# Nanobody substitutions against a YdhG-like domain-containing protein

The target is a YdhG-like domain-containing protein: MQKTKPKDIDEYISGFPKNIQDHLQEIRNTVKNAAPDATEAIKYDMPTFMLSGNLVHFAAFKNHIGFYPVPRNSDEFKEELSDFKGEKSTVQFSFDKPLPLDLIDRIVRYQVKKNLGK

The starting nanobody, numbered sequentially like the target, is: EVQLVESGGGLVQPGRSLTLSCAASGFTFDDYGMGWYRQAPGKQRELVAAIAFLLTDYIDSVRGRFTISRDNAKNSIYLQMNSLRPEDTALYYCARNSGGWYDEENYGYWGQGTQVTVSS

The predicted pose of the binder on its target:
Amino acid sequence: MQKTKPKDIDEYISGFPKNIQDHLQEIRNTVKNAAPDATEAIKYDMPTFMLSGNLVHFAAFKNHIGFYPVPRNSDEFKEELSDFKGEKSTVQFSFDKPLPLDLIDRIVRYQVKKNLGK
Amino acid sequence: EVQLVESGGGLVQPGRSLTLSCAASGFTFDDYGMGWYRQAPGKQRELVAAIAFLLTDYIDSVRGRFTISRDNAKNSIYLQMNSLRPEDTALYYCARNSGGWYDEENYGYWGQGTQVTVSS
Repeated sequence: MQKTKPKDIDEYISGFPKNIQDHLQEIRNTVKNAAPDATEAIKYDMPTFMLSGNLVHFAAFKNHIGFYPVPRNSDEFKEELSDFKGEKSTVQFSFDKPLPLDLIDRIVRYQVKKNLGK
Repeated sequence: EVQLVESGGGLVQPGRSLTLSCAASGFTFDDYGMGWYRQAPGKQRELVAAIAFLLTDYIDSVRGRFTISRDNAKNSIYLQMNSLRPEDTALYYCARNSGGWYDEENYGYWGQGTQVTVSS
């Protein structure tokens, strides 16, 4: 049976088991705290925060949350991000481990500065 | 009408490679996540790989061997399958996601499938 595209992050999150919902809410709240002026949206069928364009995106997969973009080329982050699976601008946060909320906060603050031209 | 058409399957020897393609039509392709599922005889369908924008995921048995990719200009996704094993033998389905990646109920549209058979 076809599901409709979620209209907002609340609807997106509601479609998952409770433990995944908790992980998604933790990330969502961390992004909101790091970027209080950002607005929520659904883009590319996934949670998106907007601040002068797209700021960050995340999505739940079977065994992890994917998060994009991340600054793997930054001297500040490259060593720390090397511990996480992902591609050049993406990272995976496994459900088997505690979410690295401090790292996520710092990444979001980095992306805020980038979007605002700092 | 939403249509998903898979192609590229075949009979190959273990260790060889195949590339599966899925052409999509009838919807705004960029707005949806996509995935590949497979079903071996007598087994349930299982997610193989998923892609949402630039975010990808794979089941453990194919990680490092299979690569999902997406070409929005061609309304297509691909599955590059390397180092194929007999256990990869299955009917492979392209699917469109709406709101979740780990539950087949979130994939409301499916293609007809393309058969991959890996045997010596």

All structures and binding effects here come from computer modelling, not measurement.

## CDR2 and the ends of CDR3

D57→T, placed in the starting design, shifts predicted binding unfavorably. In CDR2, D57 rests against target F61 and H64 and hydrogen-bonds to the histidine. Threonine may be unable to keep that bond, but the mutant's pose is too uncertain to tell.

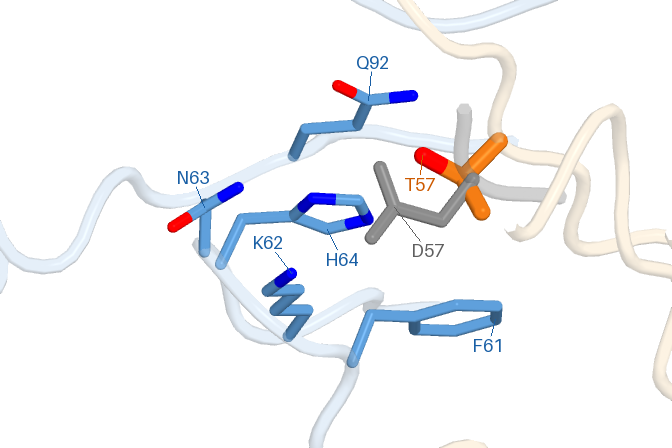
D57→T near target F61, H64 and Q92, with the old side chain gray, the new one orange and target residues blue. Each close-up shows one of several predicted models, with close polar atoms joined by dashes; only those that persist from model to model count as bonds in the text.

The mutant combining F53→I in CDR2 with E105→F and N106→W in CDR3 is a worse predicted binder than the starting design. It gives up a ring lying against target Y44, M46 and Y68, plus the amide that hydrogen-bonds to target K3. No reliable pose emerges, and no single substitution can be blamed.

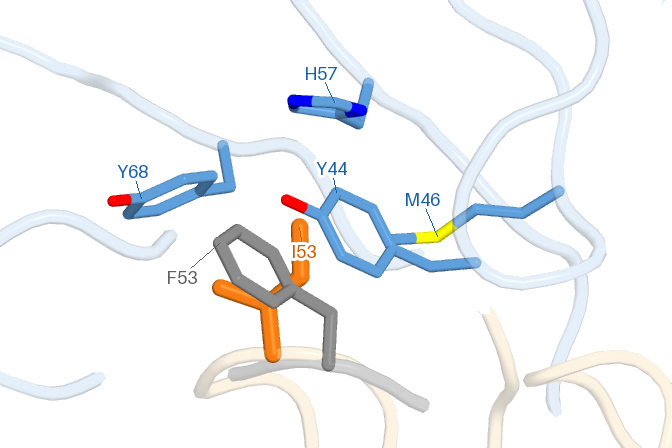
F53→I among target Y44, M46, H57 and Y68.

Per the model, N97→R in CDR3 probably does not alter affinity, so the starting design remains the current lead. Arginine could pair with target D45, but here it only grazes that residue, as the asparagine does.

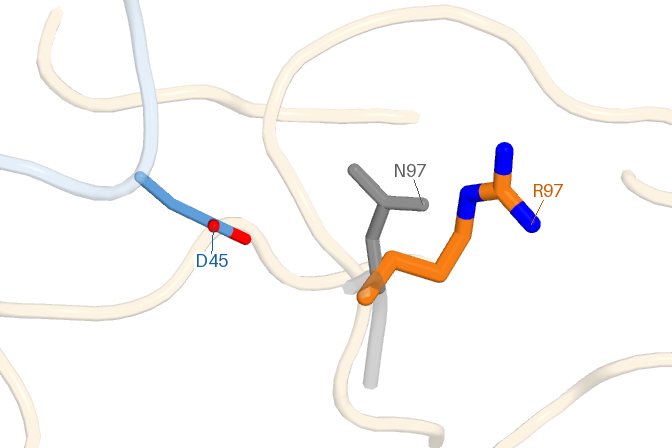
N97→R beside target D45.

F53→G shifts predicted binding very favorably and is carried forward. Removing the ring sacrifices most of this position's contact with target Y44, M46 and Y68, and a few contacts elsewhere go too. In exchange, the backbones of binder G33 and L54 gain hydrogen bonds to target D45 and Y68, respectively. The phenylalanine may have been holding the loops away from a closer fit.

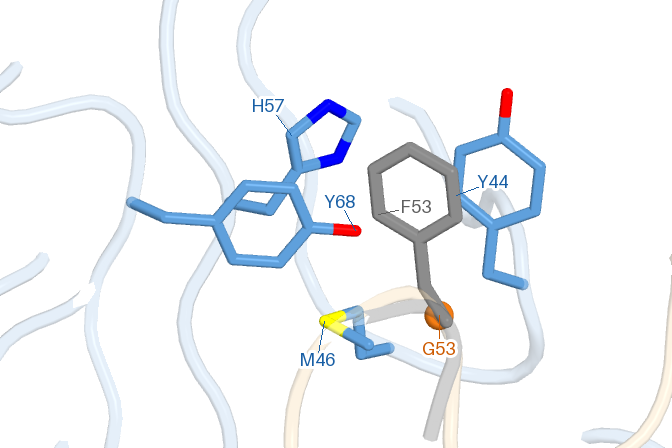
F53→G among target Y44, M46, H57 and Y68.

The T56→A mutant is predicted to bind about as well as the current lead and is not kept. This CDR2 threonine only skims target Q92, and alanine is similarly peripheral, so the hydroxyl seems to contribute little.

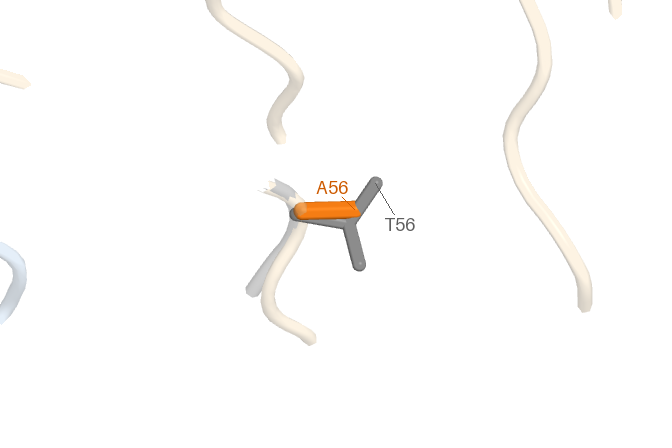
T56→A, with no target residue near enough to draw.

According to the model, A52→G probably lowers affinity, and alanine stays. Either residue makes only faint contact from CDR2 with target Y44 and M46, so the contacts do not explain the loss.

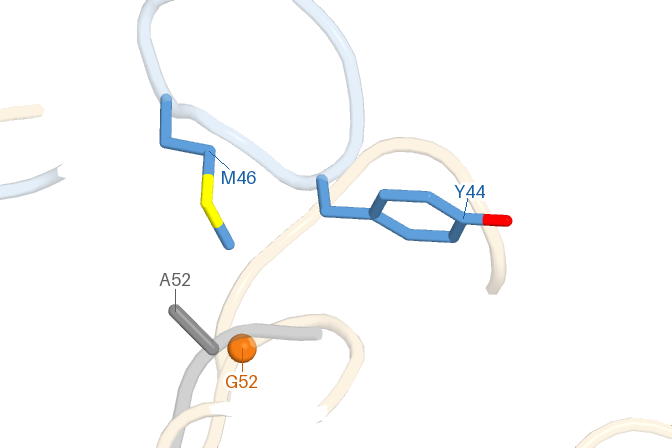
A52→G near target Y44 and M46.

## The loops around target Y44 and D45

Together, A52→E, G99→R and G100→Q shift predicted binding unfavorably. In CDR3, R99 forms a salt bridge with target D45 and a hydrogen bond to the target T4 backbone, while Q100 bonds to target G15. However, G99's backbone bond to target D45 goes, and binder E52 puts a negative charge near that same aspartate. Those costs may outweigh the additions.

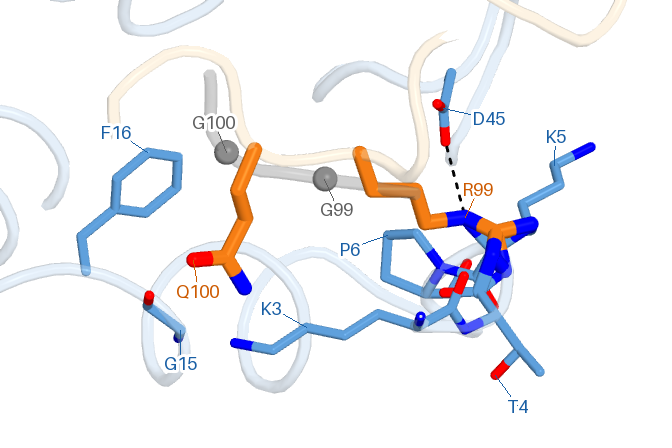
G99→R and G100→Q with target T4, P6, G15 and D45.

Tried again with G53 in place, N97→R gives a better predicted binder than the current lead and is adopted. Where asparagine hardly reaches target D45, arginine now makes a salt bridge. The earlier removal of binder F53 plausibly lets the charges meet, which shows why a neutral substitution can deserve a second test in a new background.

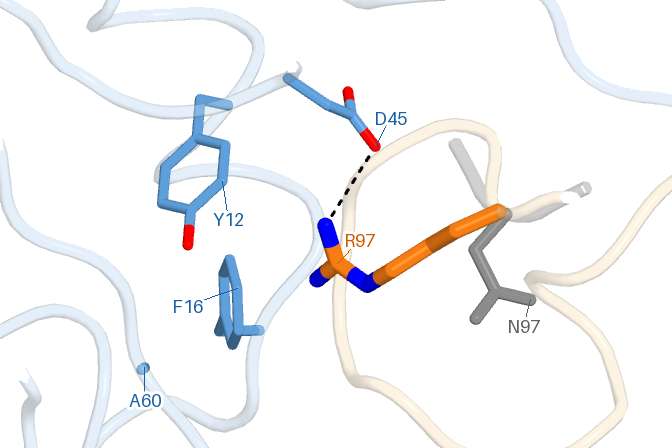
N97→R with target Y12, F16, D45 and A60.

The model suggests that S98→D lowers affinity sharply. This CDR3 serine hydrogen-bonds to the backbone of target K3. Aspartate loses that bond, although it gains a main-chain one with target K5. Nearby lysines make an acid look attractive, but a carboxylate cannot replace a hydroxyl as a donor, and target D45 may repel it.

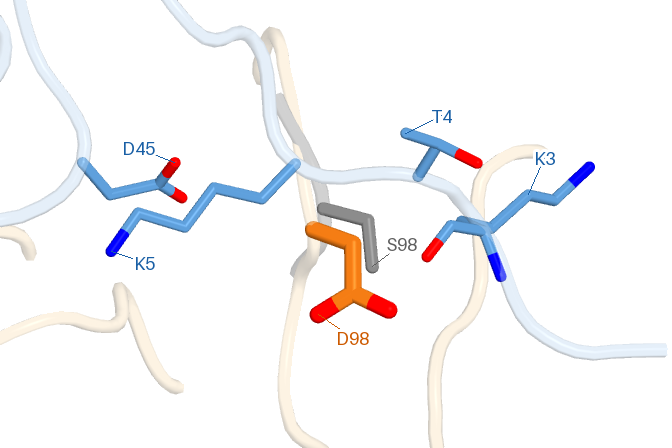
S98→D beside target K3, T4, K5 and D45.

Placing A52→L, T56→N and G108→L in the current lead moves predicted binding unfavorably. Binder L52 reaches target F61, while the other two stay marginal. Meanwhile, binder Y102 loses its contact with that ring and R97 loses its salt bridge, suggesting that added bulk displaces useful interactions.

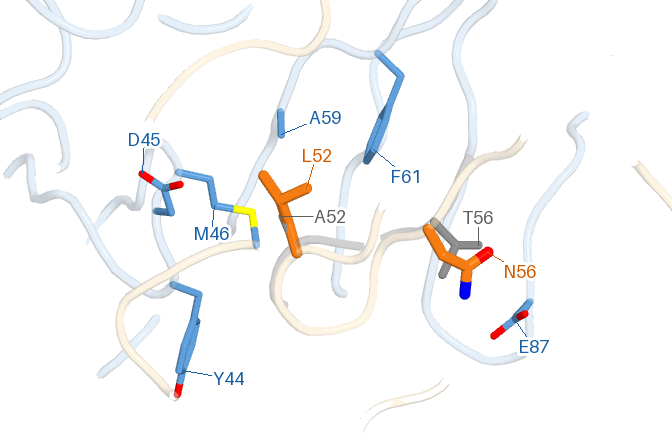
A52→L and T56→N with target Y44, M46, F61 and E87.

The mutant with L54→Y, S98→R and Y102→F is a far worse predicted binder than the current lead. Binder positions 54 and 102 keep their contacts with target Y68 and F61, but R98 lacks serine's hydrogen bond to target K3. That echoes S98→D, although the aromatic substitutions could also contribute.

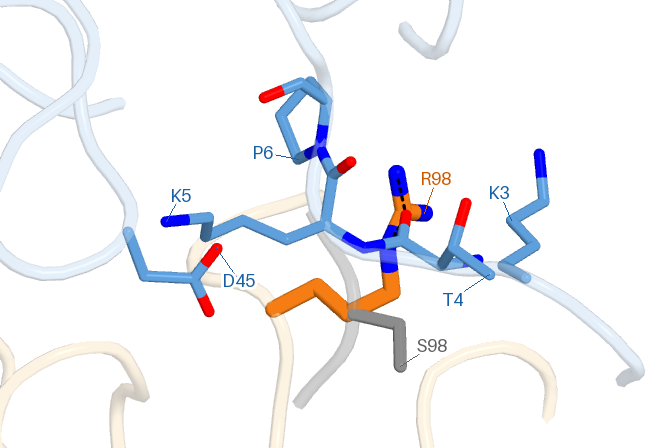
S98→R beside target K3, T4, K5, P6 and D45.

Per the model, combining A52→G, T56→A and E104→D probably boosts affinity, and all three are carried forward. In CDR3, D104 forms a salt bridge with target K62, whereas the longer glutamate has no stable partner. The pose also shifts: binder D30 and G33 pair with the backbone of target Y44, and binder R97 loses its salt bridge.

Earlier, A52→G alone was unfavorable and T56→A neutral, so it is tempting to credit D104. But it is never tested alone, and the background has changed, so the gain belongs to the combination.

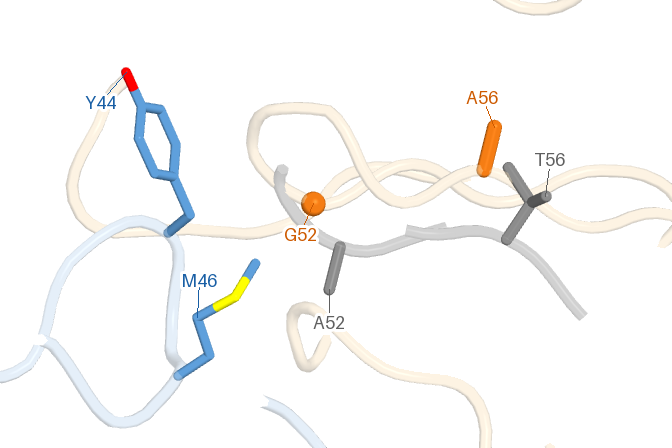
A52→G and T56→A with target Y44 and M46.

## CDR2 at target Y68 and the CDR3 flank

G53→D, introduced into the current lead, shifts predicted binding very unfavorably. Aspartate contacts target Y44 and hydrogen-bonds to target Y68, but binder L54 loses its backbone bond to Y68. That bond is also absent with phenylalanine at 53, so a side chain here seems to obstruct the backbone's approach.

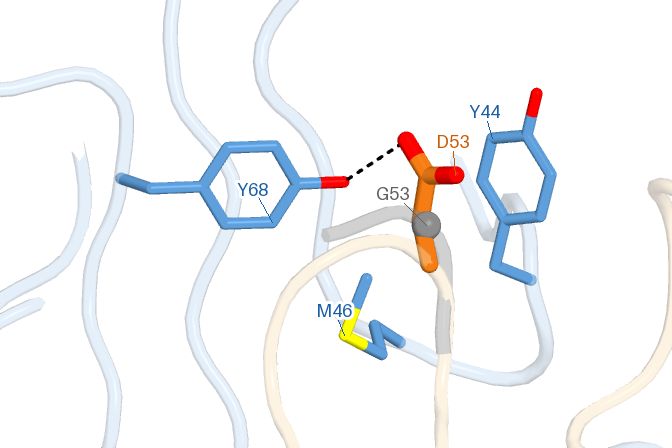
G53→D among target Y44, M46 and Y68.

The E105→T mutant is predicted to bind far worse than the current lead. Glutamate merely brushes target K3, and threonine has no lasting contact, so direct interactions explain little. The effect may run through loop shape, since binder G33 loses its main-chain pairing with target Y44, and G99 its pairing with target Y44 and D45.

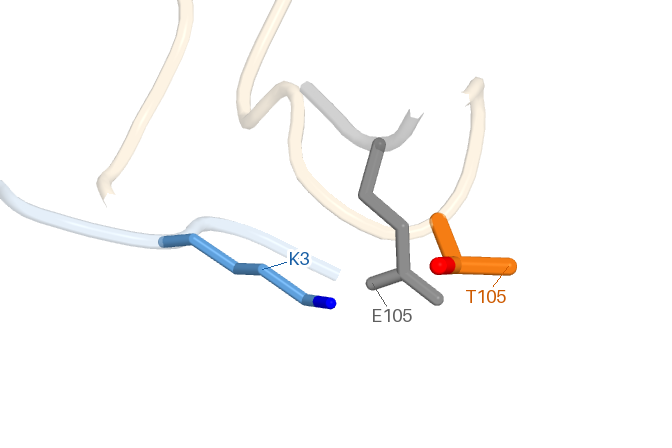
E105→T near target K3, with the old binder overlaid on the new pose.

In the model, G33→A with L54→K and D57→Y probably cuts affinity greatly. Binder A33 lacks glycine's backbone bond to target Y44, K54 touches target Y68 without leucine's backbone bond, and Y57 finds no consistent partner. Main-chain bonds from binder G99 and W101 also disappear, suggesting a broad disturbance that cannot be assigned to one substitution.

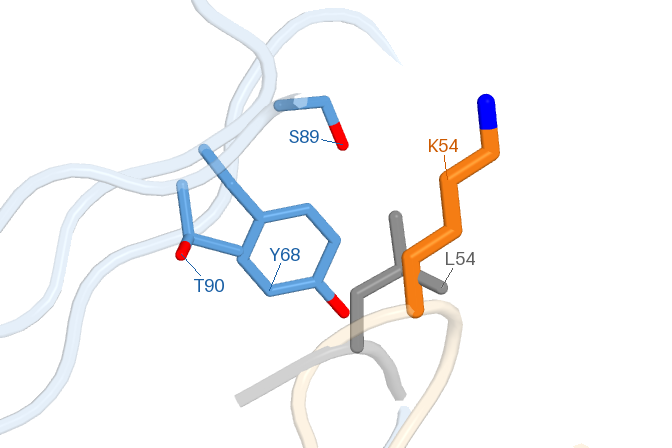
L54→K near target Y68, S89 and T90.

## The middle of CDR3 and its CDR1 neighbors

Putting G100→W in the current lead produces a large unfavorable shift in predicted binding. Glycine sits lightly by target A59, A60 and F61, whereas tryptophan lies against target G15 and F16. Its neighbors lose backbone pairing, G99 with target Y44 and D45, and W101 with target A60. Accommodating the indole apparently pulls the loop out of register.

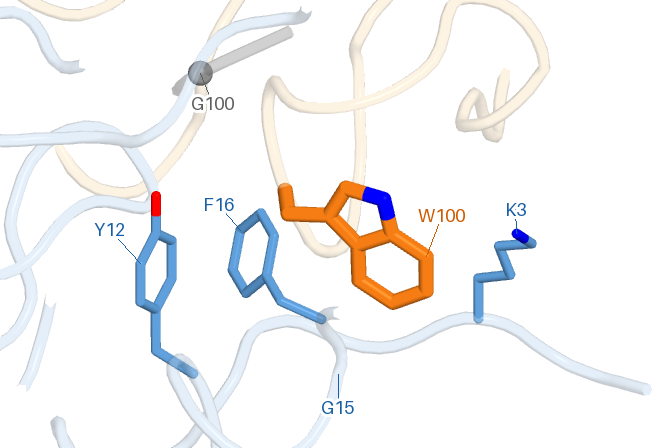
G100→W with target Y12, G15 and F16, the old binder overlaid on the new pose.

The mutant carrying D31→E, G100→L and Y107→F is a much worse predicted binder than the current lead. Binder E31 keeps its backbone bond to target D45 but loses contact with target K5. L100 reaches target M46 and F61, yet the same backbone bonds vanish as with tryptophan. F107 lacks the hydroxyl for bonding to target D45 and leaves target K3, T4 and K5. Any of these could contribute.

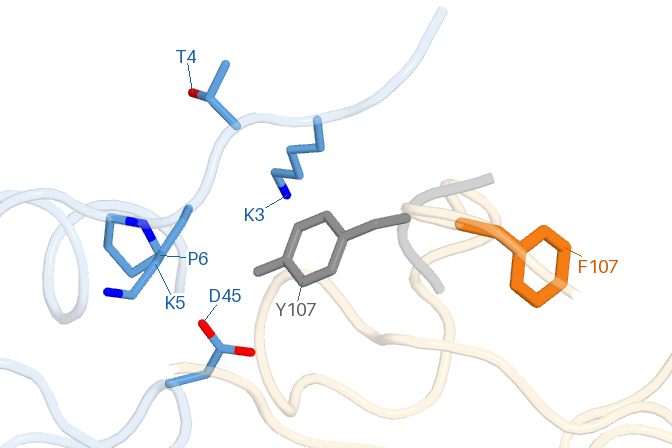
Y107→F with target K3, T4, K5 and D45.

By the model's estimate, Y32→G, G52→A and G99→L together probably lower affinity. Binder position 32 loses its ring against target K5, while A52 remains as marginal as glycine. L99 trades backbone pairing with target Y44 and D45 for contact with target Y12. Again, new hydrophobic contact seems a poor replacement for main-chain bonds.

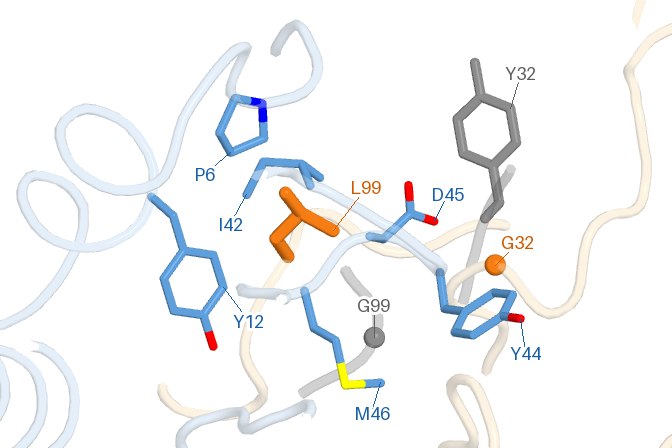
G99→L and Y32→G with target Y12, Y44 and D45, the old binder overlaid on the new pose.

## CDR2 between target M46 and F61

L55→Y, placed in the current lead, shifts predicted binding very unfavorably. Leucine nestles among target M46, F61, G66, Y68 and T90. Tyrosine reaches target Q92 and hydrogen-bonds to target H64 but loses M46, while binder D30 no longer rests against target Y44. This largely nonpolar patch appears to suit a compact aliphatic side chain better than a long, polar-tipped ring.

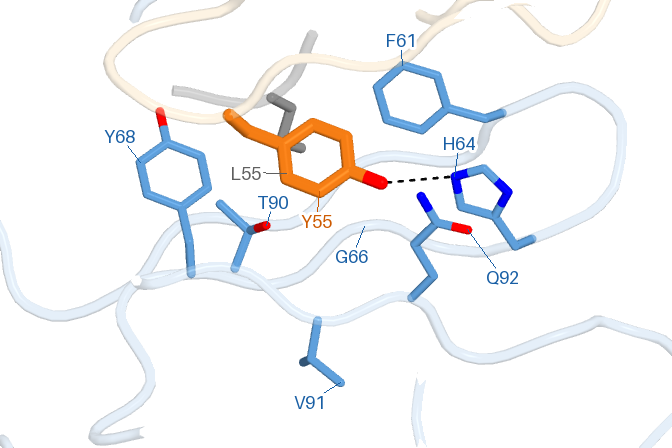
L55→Y among target F61, H64, G66, Y68, T90 and Q92.

## The whole interface

The best design overall carries A52→G, F53→G, T56→A, N97→R and E104→D. It has a confidently modelled interface and is predicted to bind far better than the start.

Its sequence is: EVQLVESGGGLVQPGRSLTLSCAASGFTFDDYGMGWYRQAPGKQRELVAAIGGLLADYIDSVRGRFTISRDNAKNSIYLQMNSLRPEDTALYYCARRSGGWYDDENYGYWGQGTQVTVSS

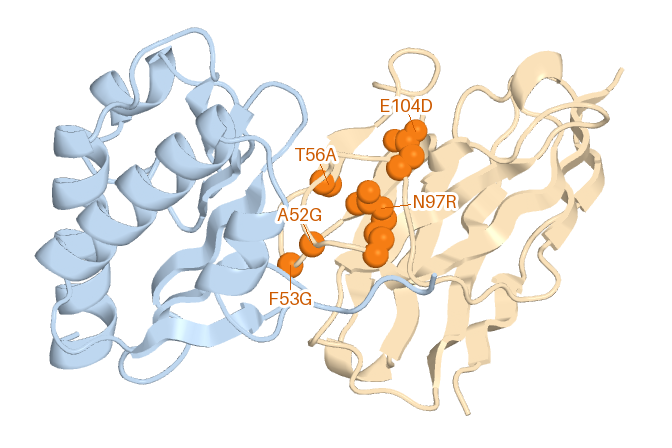
The final complex, with the target pale blue, the binder pale orange and side chains that differ from the start as orange spheres.

The predictions favor a binder whose backbone can approach the target closely. Binder D30, D31, G33 and G99 pair with the main chain at target Y44 and D45, W101 pairs with target A60 and K62, and the L54 backbone bonds to target Y68. Glycine is favored at binder positions 53 and 100, with less direct support at 33 and 99, while its value at 52 depends on context.

Among side chains, the predictions favor leucine at 55, serine at 98 and, despite little direct contact, glutamate at 105. Binder W101 and Y102 supply aromatic contact with target F61, with Y102 also covering target F16, P17 and I20, and Y107 offers a hydroxyl to target D45. Arginine at 97 helps once 53 is glycine, although its salt bridge does not persist, and D104 complements target K62.

The predictions argue against filling the glycine positions with bulk, enlarging L55 to tyrosine or adding acids near target D45. Here, a new side-chain contact seldom appears to repay a lost backbone hydrogen bond.